# Nanobody substitutions against a bacterial DUF2531 family protein

A tryptophan at the end of a strand was the landmark of this site on the target, a bacterial DUF2531 family protein. Beside it lay a sheet surface rich in leucine, bordered by a loop carrying lysine and arginine.

Target sequence: MTLLSSLLLTVALTGQASPPTPDPVVNDAVSVCQQFVHVRLGNAVKPDEIRVQPVPKRAGEWLVDGKIKGPEGPLLFACLLRQGERWELLNFSLWAPQPLNSA

Starting nanobody (VHH) sequence: QLQLVESGGGLVQAGGSLRLSCTASGFVYNMGWFRQGPGKEREFVASINVKSGSTYYADSVKGRFTISRDNAKNTLYLQMNSLKSEDTAVYYCAATPDKIGGPVVFDGLYDYWGKGTRVTVSS

This is the structural model for those sequences.
């Protein structure tokens, strides 16, 4: 096993030229929030316009919000999450946008 | 220290209207209204992003309440129309200077709170 084998393994493992991968924390936050949205609505809804942001001054807390087409029209959703050994849903809200028709 | 001063609460008959005001003493980026009815948890009513002007409303007040802001006076308003008995609550003005985008619907995201103003809707 030569230094050349070491170099090839490094290139294969690192993926250094790969496009930017979404931060795993961001992907986890989206996944947790979407699972809860799905459980609440009971449908194969597709969230859209998803935003993920850390809560200022609250380390490990994340805000996920977005839009979905609900069974009775468009909805907004928000999840307040805490990252830890396992993710916790700290708070959840669903509501219709206003003004709905006039927006 | 940011201070929030509410006014405009009172007794009103169902179907009536009331306008709440809240003046902030310093810089804010998001402001909102929350309310707590007797024996209930505090709940989100409405929020506004000061810079973008984007507004968000709870379903329970949709089409009846309007949040607005006078930037020159640093004053937040809640116009409440078609009031119902379930709107009876102490209403709180809340604010944060933190740059949070989208719907700031959770009370834990607000750093500063007014003392509240009582609204009683009689049937």
């Amino acid at each position: 096993m030569t230094l050349l084998s070491s170099l090839l393994l490094t290139v294969a493992l690192t993926g250094q030229a790969s496009p930017p991968t979404p931060d795993p924390v961001v992907n986890d936050a989206v996944s947790v929030c979407q699972q809860f949205v799905h459980v609440r609505l009971g449908n194969a809804v597709k969230p859209d316009e998803i935003r993920v942001q850390p809560v200022p001054k609250r380390a490990g807390e994340w805000l996920v919000d977005g839009k979905i087409k609900g069974p009775e029209g468009p909805l907004l959703f928000a999840c307040l999450l805490r990252q830890g050994e396992r993710w916790e849903l700290l708070n959840f809200s669903l509501w219709a946008p206003q003004p709905l028709n006039s927006a | 220290q940011l201070q929030l001063v509410e006014s405009g609460g009172g007794l009103v008959q169902a179907g009536g209207s009331l306008r709440l005001s809240c003046t902030a003493s310093g810089f804010v980026y998001n402001m909102g209204w929350f309310r707590q009815g007797p024996g209930k948890e505090r709940e989100f009513v409405a929020s506004i992003n000061v810079k973008s002007g984007s507004t968000y409303y709870a379903d329970s007040v949709k089409g009846r309440f309007t949040i607005s802001r006078d930037n020159a006076k640093n004053t937040l308003y809640l116009q409440m129309n078609s009031l119902k008995s379930e709107d009876t609550a102490v209403y709180y003005c809340a604010a944060t200077p933190d740059k949070i985008g989208g719907p700031v619907v959770f009370d834990g995201l607000y750093d500063y709170w007014g003392k509240g103003t009582r609204v009683t809707v009689s049937s």

All structures and binding effects here were predicted by computation, and none was measured at the bench. Numbering is sequential along each chain and follows no antibody scheme.

In the starting model, the binder's third hypervariable loop lay across the sheet, while its Tyr57, Asp59 and Lys62 met the target stretch from Trp95 to Gln98. Each candidate was made from the template, meaning the best design at that point, and compared with it.

## 1. Phe106 to Pro

The Phe106 to Pro variant was predicted to lose affinity. In the template, the phenyl ring rested on a largely nonpolar patch formed by target Leu63, Ala78, Cys79, Leu80, Asn91, Phe92 and Ser93. With proline, the binder could not be placed reliably. Its small ring probably covered too little of the patch, and it may also have strained the loop backbone.

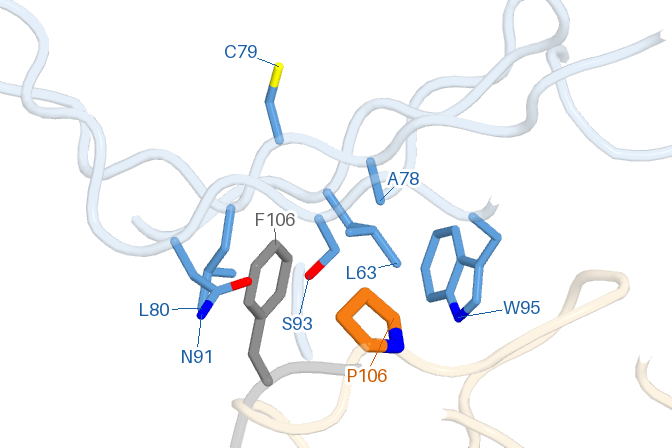
Phe106 to Pro, with the old side chain in gray, the new one in orange, and target residues including Leu63, Leu80 and Trp95 in blue. Throughout, dashed lines are the polar contacts of just the one model drawn; some don't hold up in repeat predictions, and the text doesn't count them.

## 2. Lys99 to Asn

In the modelled complex, the Lys99 to Asn variant bound less favorably than the template. The lysine had only grazed target Gln53, and the variant's position was uncertain, so the contacts did not explain the loss.

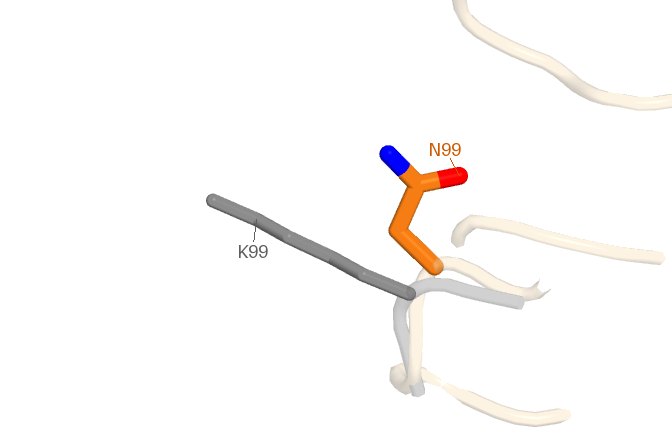
Lys99 to Asn, with no target residue near enough to be drawn.

## 3. Pro103 to Thr

Changing Pro103 to Thr left the nanobody a weaker predicted binder. The proline had sat against target Asp65 and Trp95, whereas threonine gave no dependable binding geometry. Proline both restrains a loop and offers a ring that suits aromatic neighbors, and either property may have been missed.

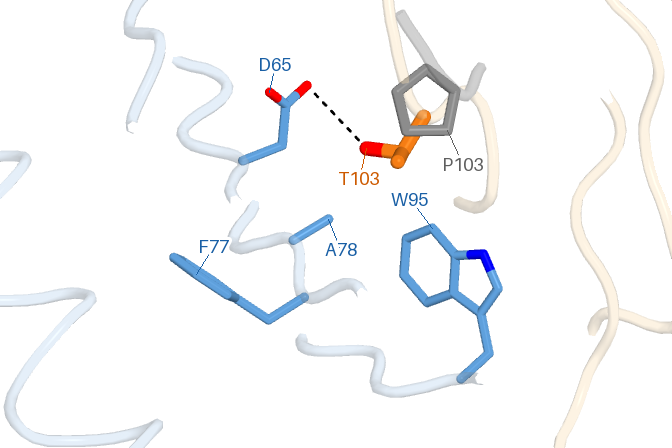
Pro103 to Thr beside target Asp65, Phe77, Ala78 and Trp95.

## 4. Phe106 to Met

As a result of substituting Phe106 to Met, computed affinity decreased. No trustworthy arrangement replaced the ring's contacts around target Leu63, Ala78 and Leu80. Methionine is hydrophobic but flexible, which suggested that nonpolar character alone was not enough for this patch.

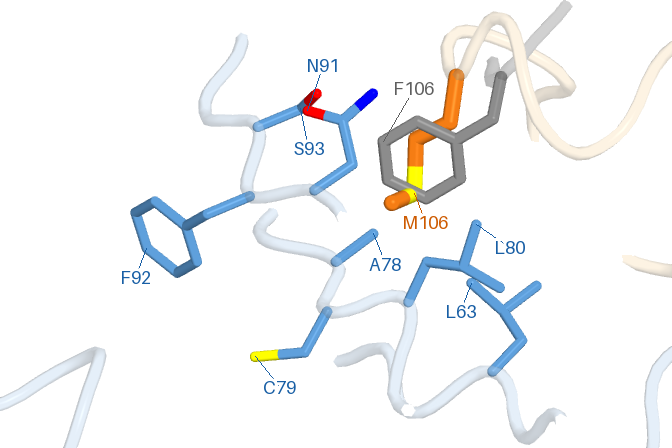
Phe106 to Met among target residues including Leu63, Ala78, Leu80 and Phe92.

## 5. Ile100 to Met

With Ile100 changed to Met, the binder appeared to underperform the template in the prediction. Isoleucine had leaned on Pro56 in the target's basic loop, but methionine's contacts could not be assigned with confidence. A compact, branched side chain may have fitted the proline at a lower cost in flexibility.

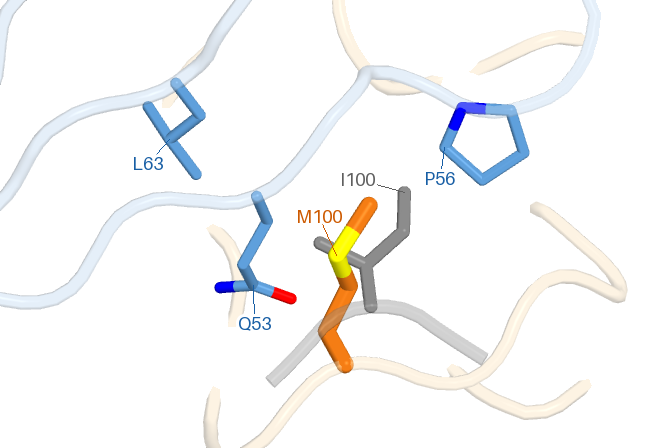
Ile100 to Met near target Gln53, Pro56 and Leu63.

## 6. Phe106 to Arg

Phe106 to Arg: predicted binding deteriorated versus the template. The complex became too uncertain to read. Arginine has a flat end group, but putting its charge where the phenyl ring had met target Leu63 and Leu80 would probably mean shedding water with little compensation.

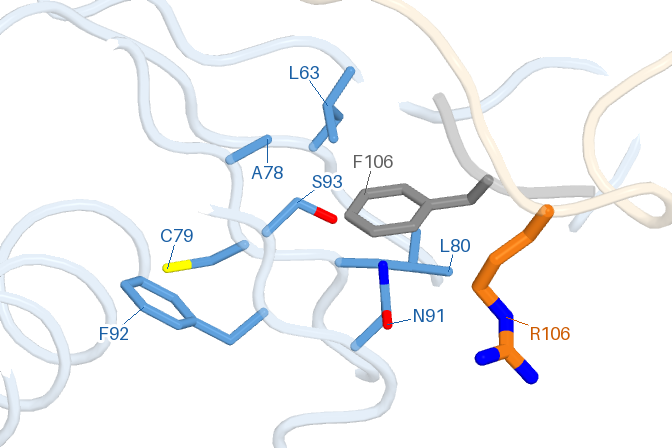
Phe106 to Arg with target residues including Leu63, Leu80, Asn91 and Ser93.

## 7. Leu109 to Val

The Leu109 to Val variant was expected to lose affinity for the target. Leucine had made nonpolar contact with target Val55 and Leu63, and the variant had no well-defined placement. Valine is one carbon smaller and may have fallen short of that pair.

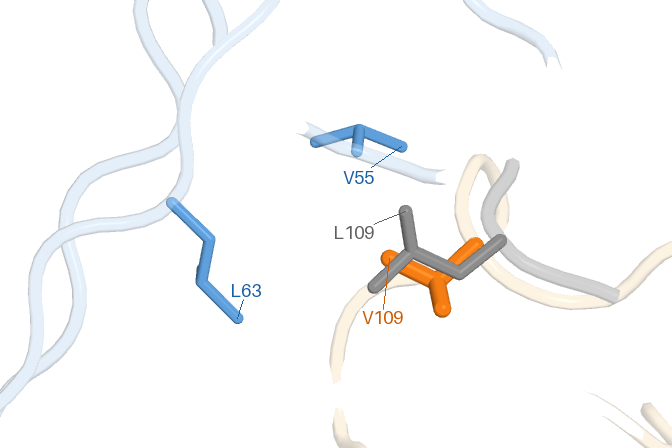
Leu109 to Val opposite target Val55 and Leu63.

## 8. Phe106 to Leu

In the calculations, the Phe106 to Leu variant bound less favorably than the template, which remained the starting design. Like proline, methionine and arginine, leucine yielded no reliable complex. Together these results suggested that the target patch around Ala78 and Leu80 was best covered by a broad, uncharged aromatic ring.

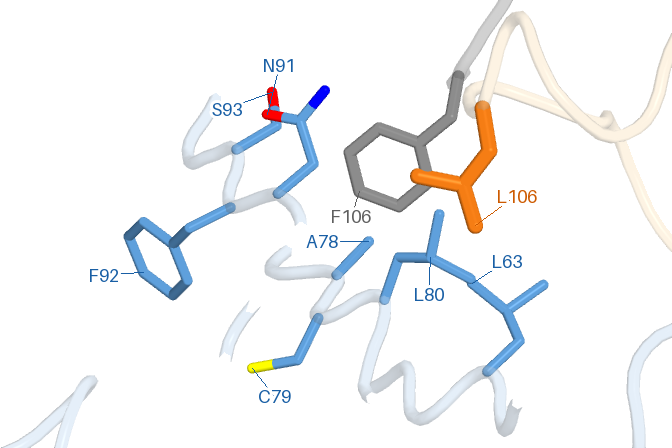
Phe106 to Leu, overlaid on the earlier design's pose, with target residues including Leu63, Ala78 and Leu80.

## 9. Gly101 to Gln

Changing Gly101 to Gln left the nanobody a far stronger predicted binder. Glycine had formed a backbone hydrogen bond with target Gln53. Glutamine kept it, added a backbone hydrogen bond to target Arg51, and settled against that arginine. A long, neutral, polar side chain suits such a neighbor, and the added contacts plausibly secured the loop to this strand. This candidate became the template.

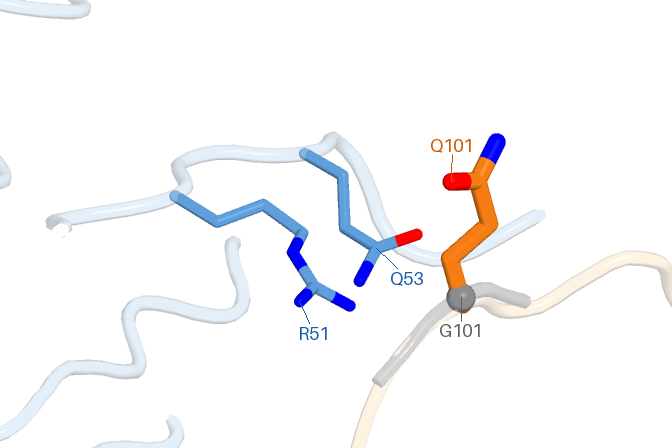
Gly101 to Gln alongside target Arg51 and Gln53.

## 10. Asp98 to Glu

As a result of changing binder Asp98 to Glu, predicted affinity increased. Both acids lay against target Pro56 and Lys57 and formed a salt bridge with the lysine, so no new partner accounted for the gain. Glutamate's extra methylene may have let the charges pair with less strain. Glu98 was carried forward with Gln101.

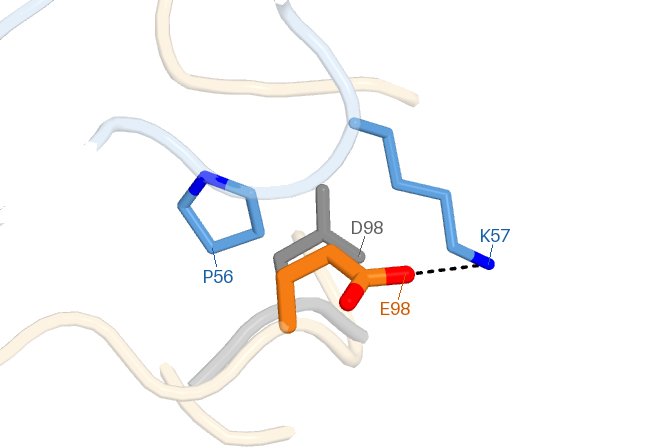
Asp98 to Glu next to target Pro56 and Lys57.

## 11. Lys99 to Phe

With Lys99 changed to Phe, the modelled binder appeared to underperform the template. Lysine had brushed target Gln53 and Pro56, while phenylalanine only skimmed Pro56, leaving its ring little target surface to cover. Since asparagine had also fared worse, lysine's charge or its influence on the loop may have mattered, though these faint contacts could not settle the question.

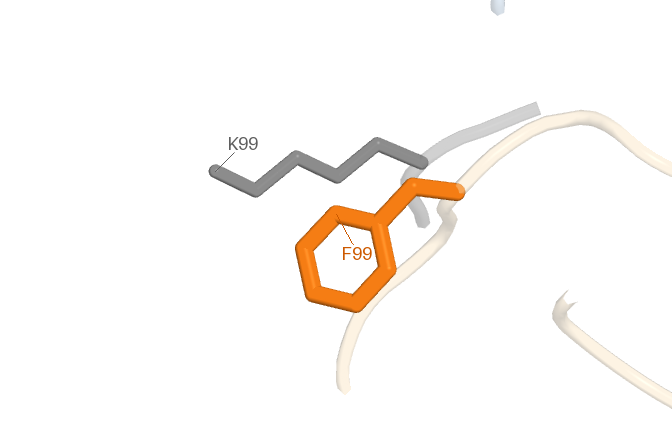
Lys99 to Phe, with no target residue within drawing range.

## 12. Lys51 to Arg

Binder Lys51 to Arg: computed binding held about steady versus the template. Neither side chain made persistent contact with the target, and the exchange preserved the positive charge, so it probably changed little at the interface. The template kept its lysine.

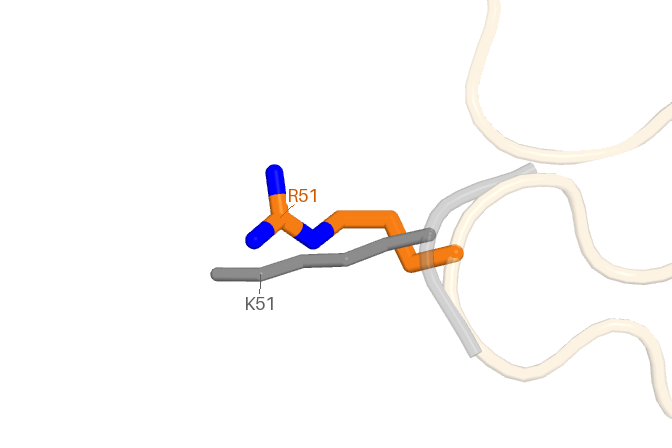
Binder Lys51 to Arg, with no target residue close enough to show.

## 13. Gly102 to Ala

The Gly102 to Ala variant was predicted to lose a great deal of affinity. Glycine had made only glancing contact with target Arg51. Alanine pressed against target Leu63 and Asp65, and binder Gln101 no longer rested on Arg51. The added methyl group probably shifted a closely fitted turn, gaining contacts at its neighbor's expense.

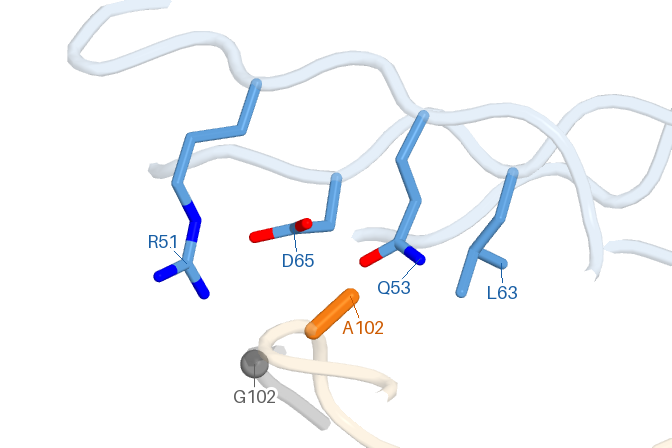
Gly102 to Ala amid target Arg51, Gln53, Leu63 and Asp65.

## 14. Gly108 to Ser

In the modelled complex, the Gly108 to Ser variant bound more favorably than the template. Both residues made a backbone hydrogen bond to target Arg58, so the contacts offered no direct explanation. Serine allows less backbone freedom than glycine and may have steadied the loop in its bound shape. Ser108 joined Glu98 and Gln101 in the template.

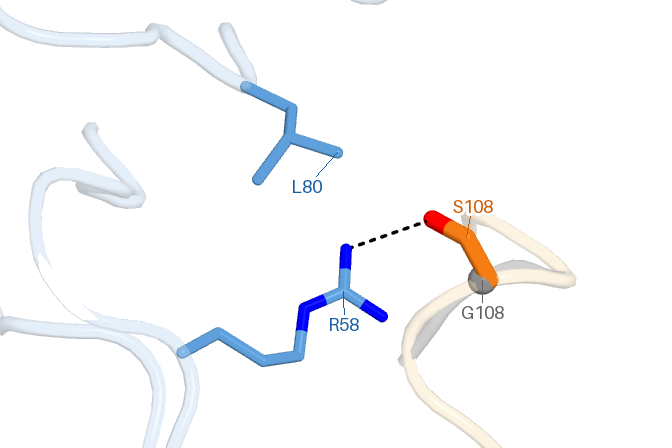
Gly108 to Ser near target Arg58 and Leu80.

## 15. Val105 to His

Changing Val105 to His left the nanobody a weaker binder in the prediction. Valine had touched target Trp95, and histidine kept that contact while also reaching Ser93. The larger, more polar ring may have suited the tryptophan's surface less well than valine's methyl groups. Valine was retained.

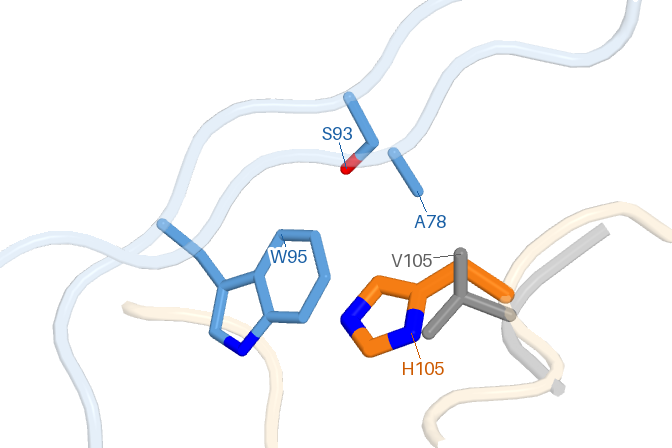
Val105 to His beside target Ala78, Ser93 and Trp95.

## 16. Pro103 to Trp

As a result of substituting Pro103 to Trp, computed affinity decreased sharply. Tryptophan kept proline's partners, target Asp65 and Trp95, and spread onto Gly66, Lys67 and Leu76. Meanwhile, binder Gln101 lost its backbone hydrogen bond to target Arg51. Taken with the threonine result, this suggested that proline helped set the loop's shape and that a bulky replacement disturbed it further.

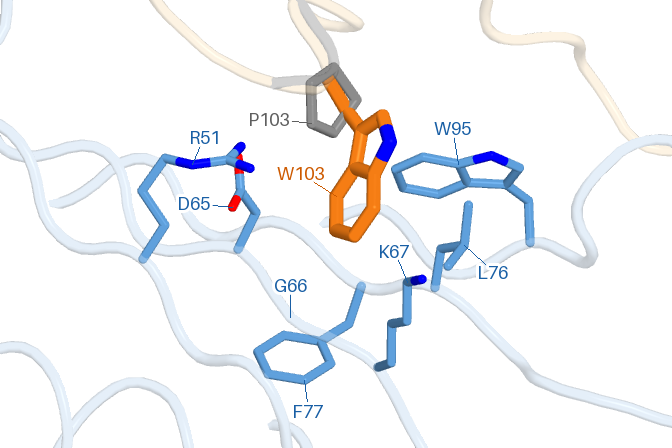
Pro103 to Trp with target residues including Arg51, Asp65, Lys67, Leu76 and Trp95.

## 17. Leu109 to Ile

With Leu109 changed to Ile, the binder appeared roughly to match the template in predicted affinity. Isoleucine preserved the contacts with target Val55 and Leu63 and added Leu80, without clear benefit. Set against the loss with valine on an earlier template, this hinted that size mattered more than the position of the branch. The template kept its leucine.

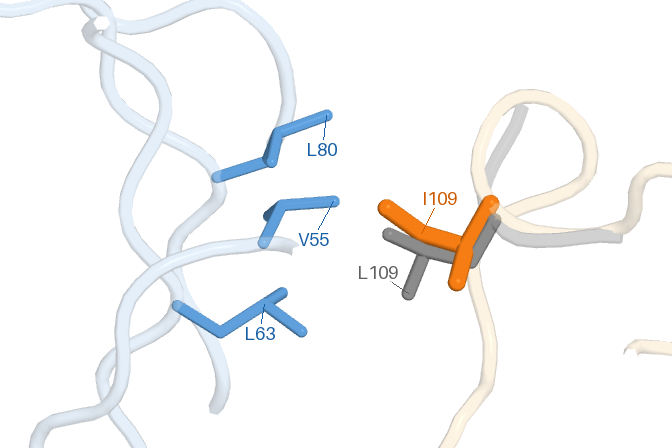
Leu109 to Ile facing target Val55, Leu63 and Leu80.

## The final design

Candidate 14 stood as the best design of the series. It combined Asp98 to Glu, Gly101 to Gln and Gly108 to Ser, had a confidently modelled interface, and was predicted to bind far better than the start.

Final sequence: QLQLVESGGGLVQAGGSLRLSCTASGFVYNMGWFRQGPGKEREFVASINVKSGSTYYADSVKGRFTISRDNAKNTLYLQMNSLKSEDTAVYYCAATPEKIQGPVVFDSLYDYWGKGTRVTVSS

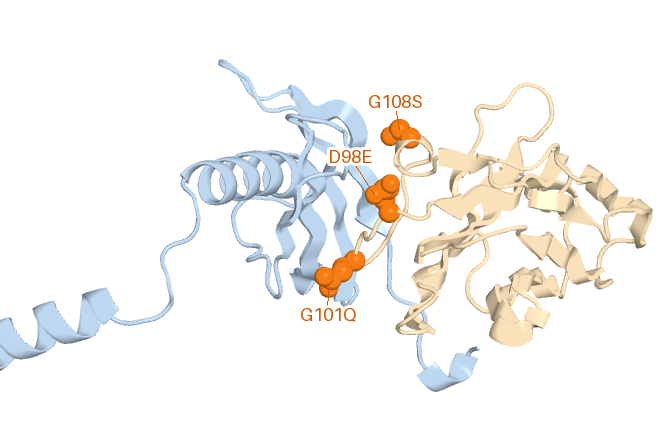
The whole final complex, with the target in pale blue, the binder in pale orange, and the side chains that differ from the start as orange spheres.

## What this target wants from a binder

The predictions favored a nonpolar center on the target's sheet. Binder Phe106 covered the patch around target Leu63, Ala78 and Leu80, and none of the replacements tried matched it. Leucine or isoleucine at binder position 109 suited target Val55 and Leu63. The compact Pro103 and Val105 were preferred against target Trp95, as was the branched Ile100 against target Pro56.

Around that center, the models favored polar anchors: glutamine at binder position 101 for target Arg51 and Gln53, glutamate at 98 for the salt bridge to target Lys57, and serine at 108, where the backbone bonded to target Arg58. Binder Tyr57, Asp59 and Lys62 still met the target from Trp95 to Gln98, but they were never varied, so their preferences remained unknown.

The predictions argued against shrinking binder Leu109, replacing Lys99 despite its faint contacts, or adding bulk at Gly102 or Pro103. Alanine at 102 and tryptophan at 103 both touched more of the target, yet each disturbed the neighboring hold on target Arg51 and was predicted to bind far worse. Preserving the fit of the whole loop appeared to count for more than extending the reach of one side chain.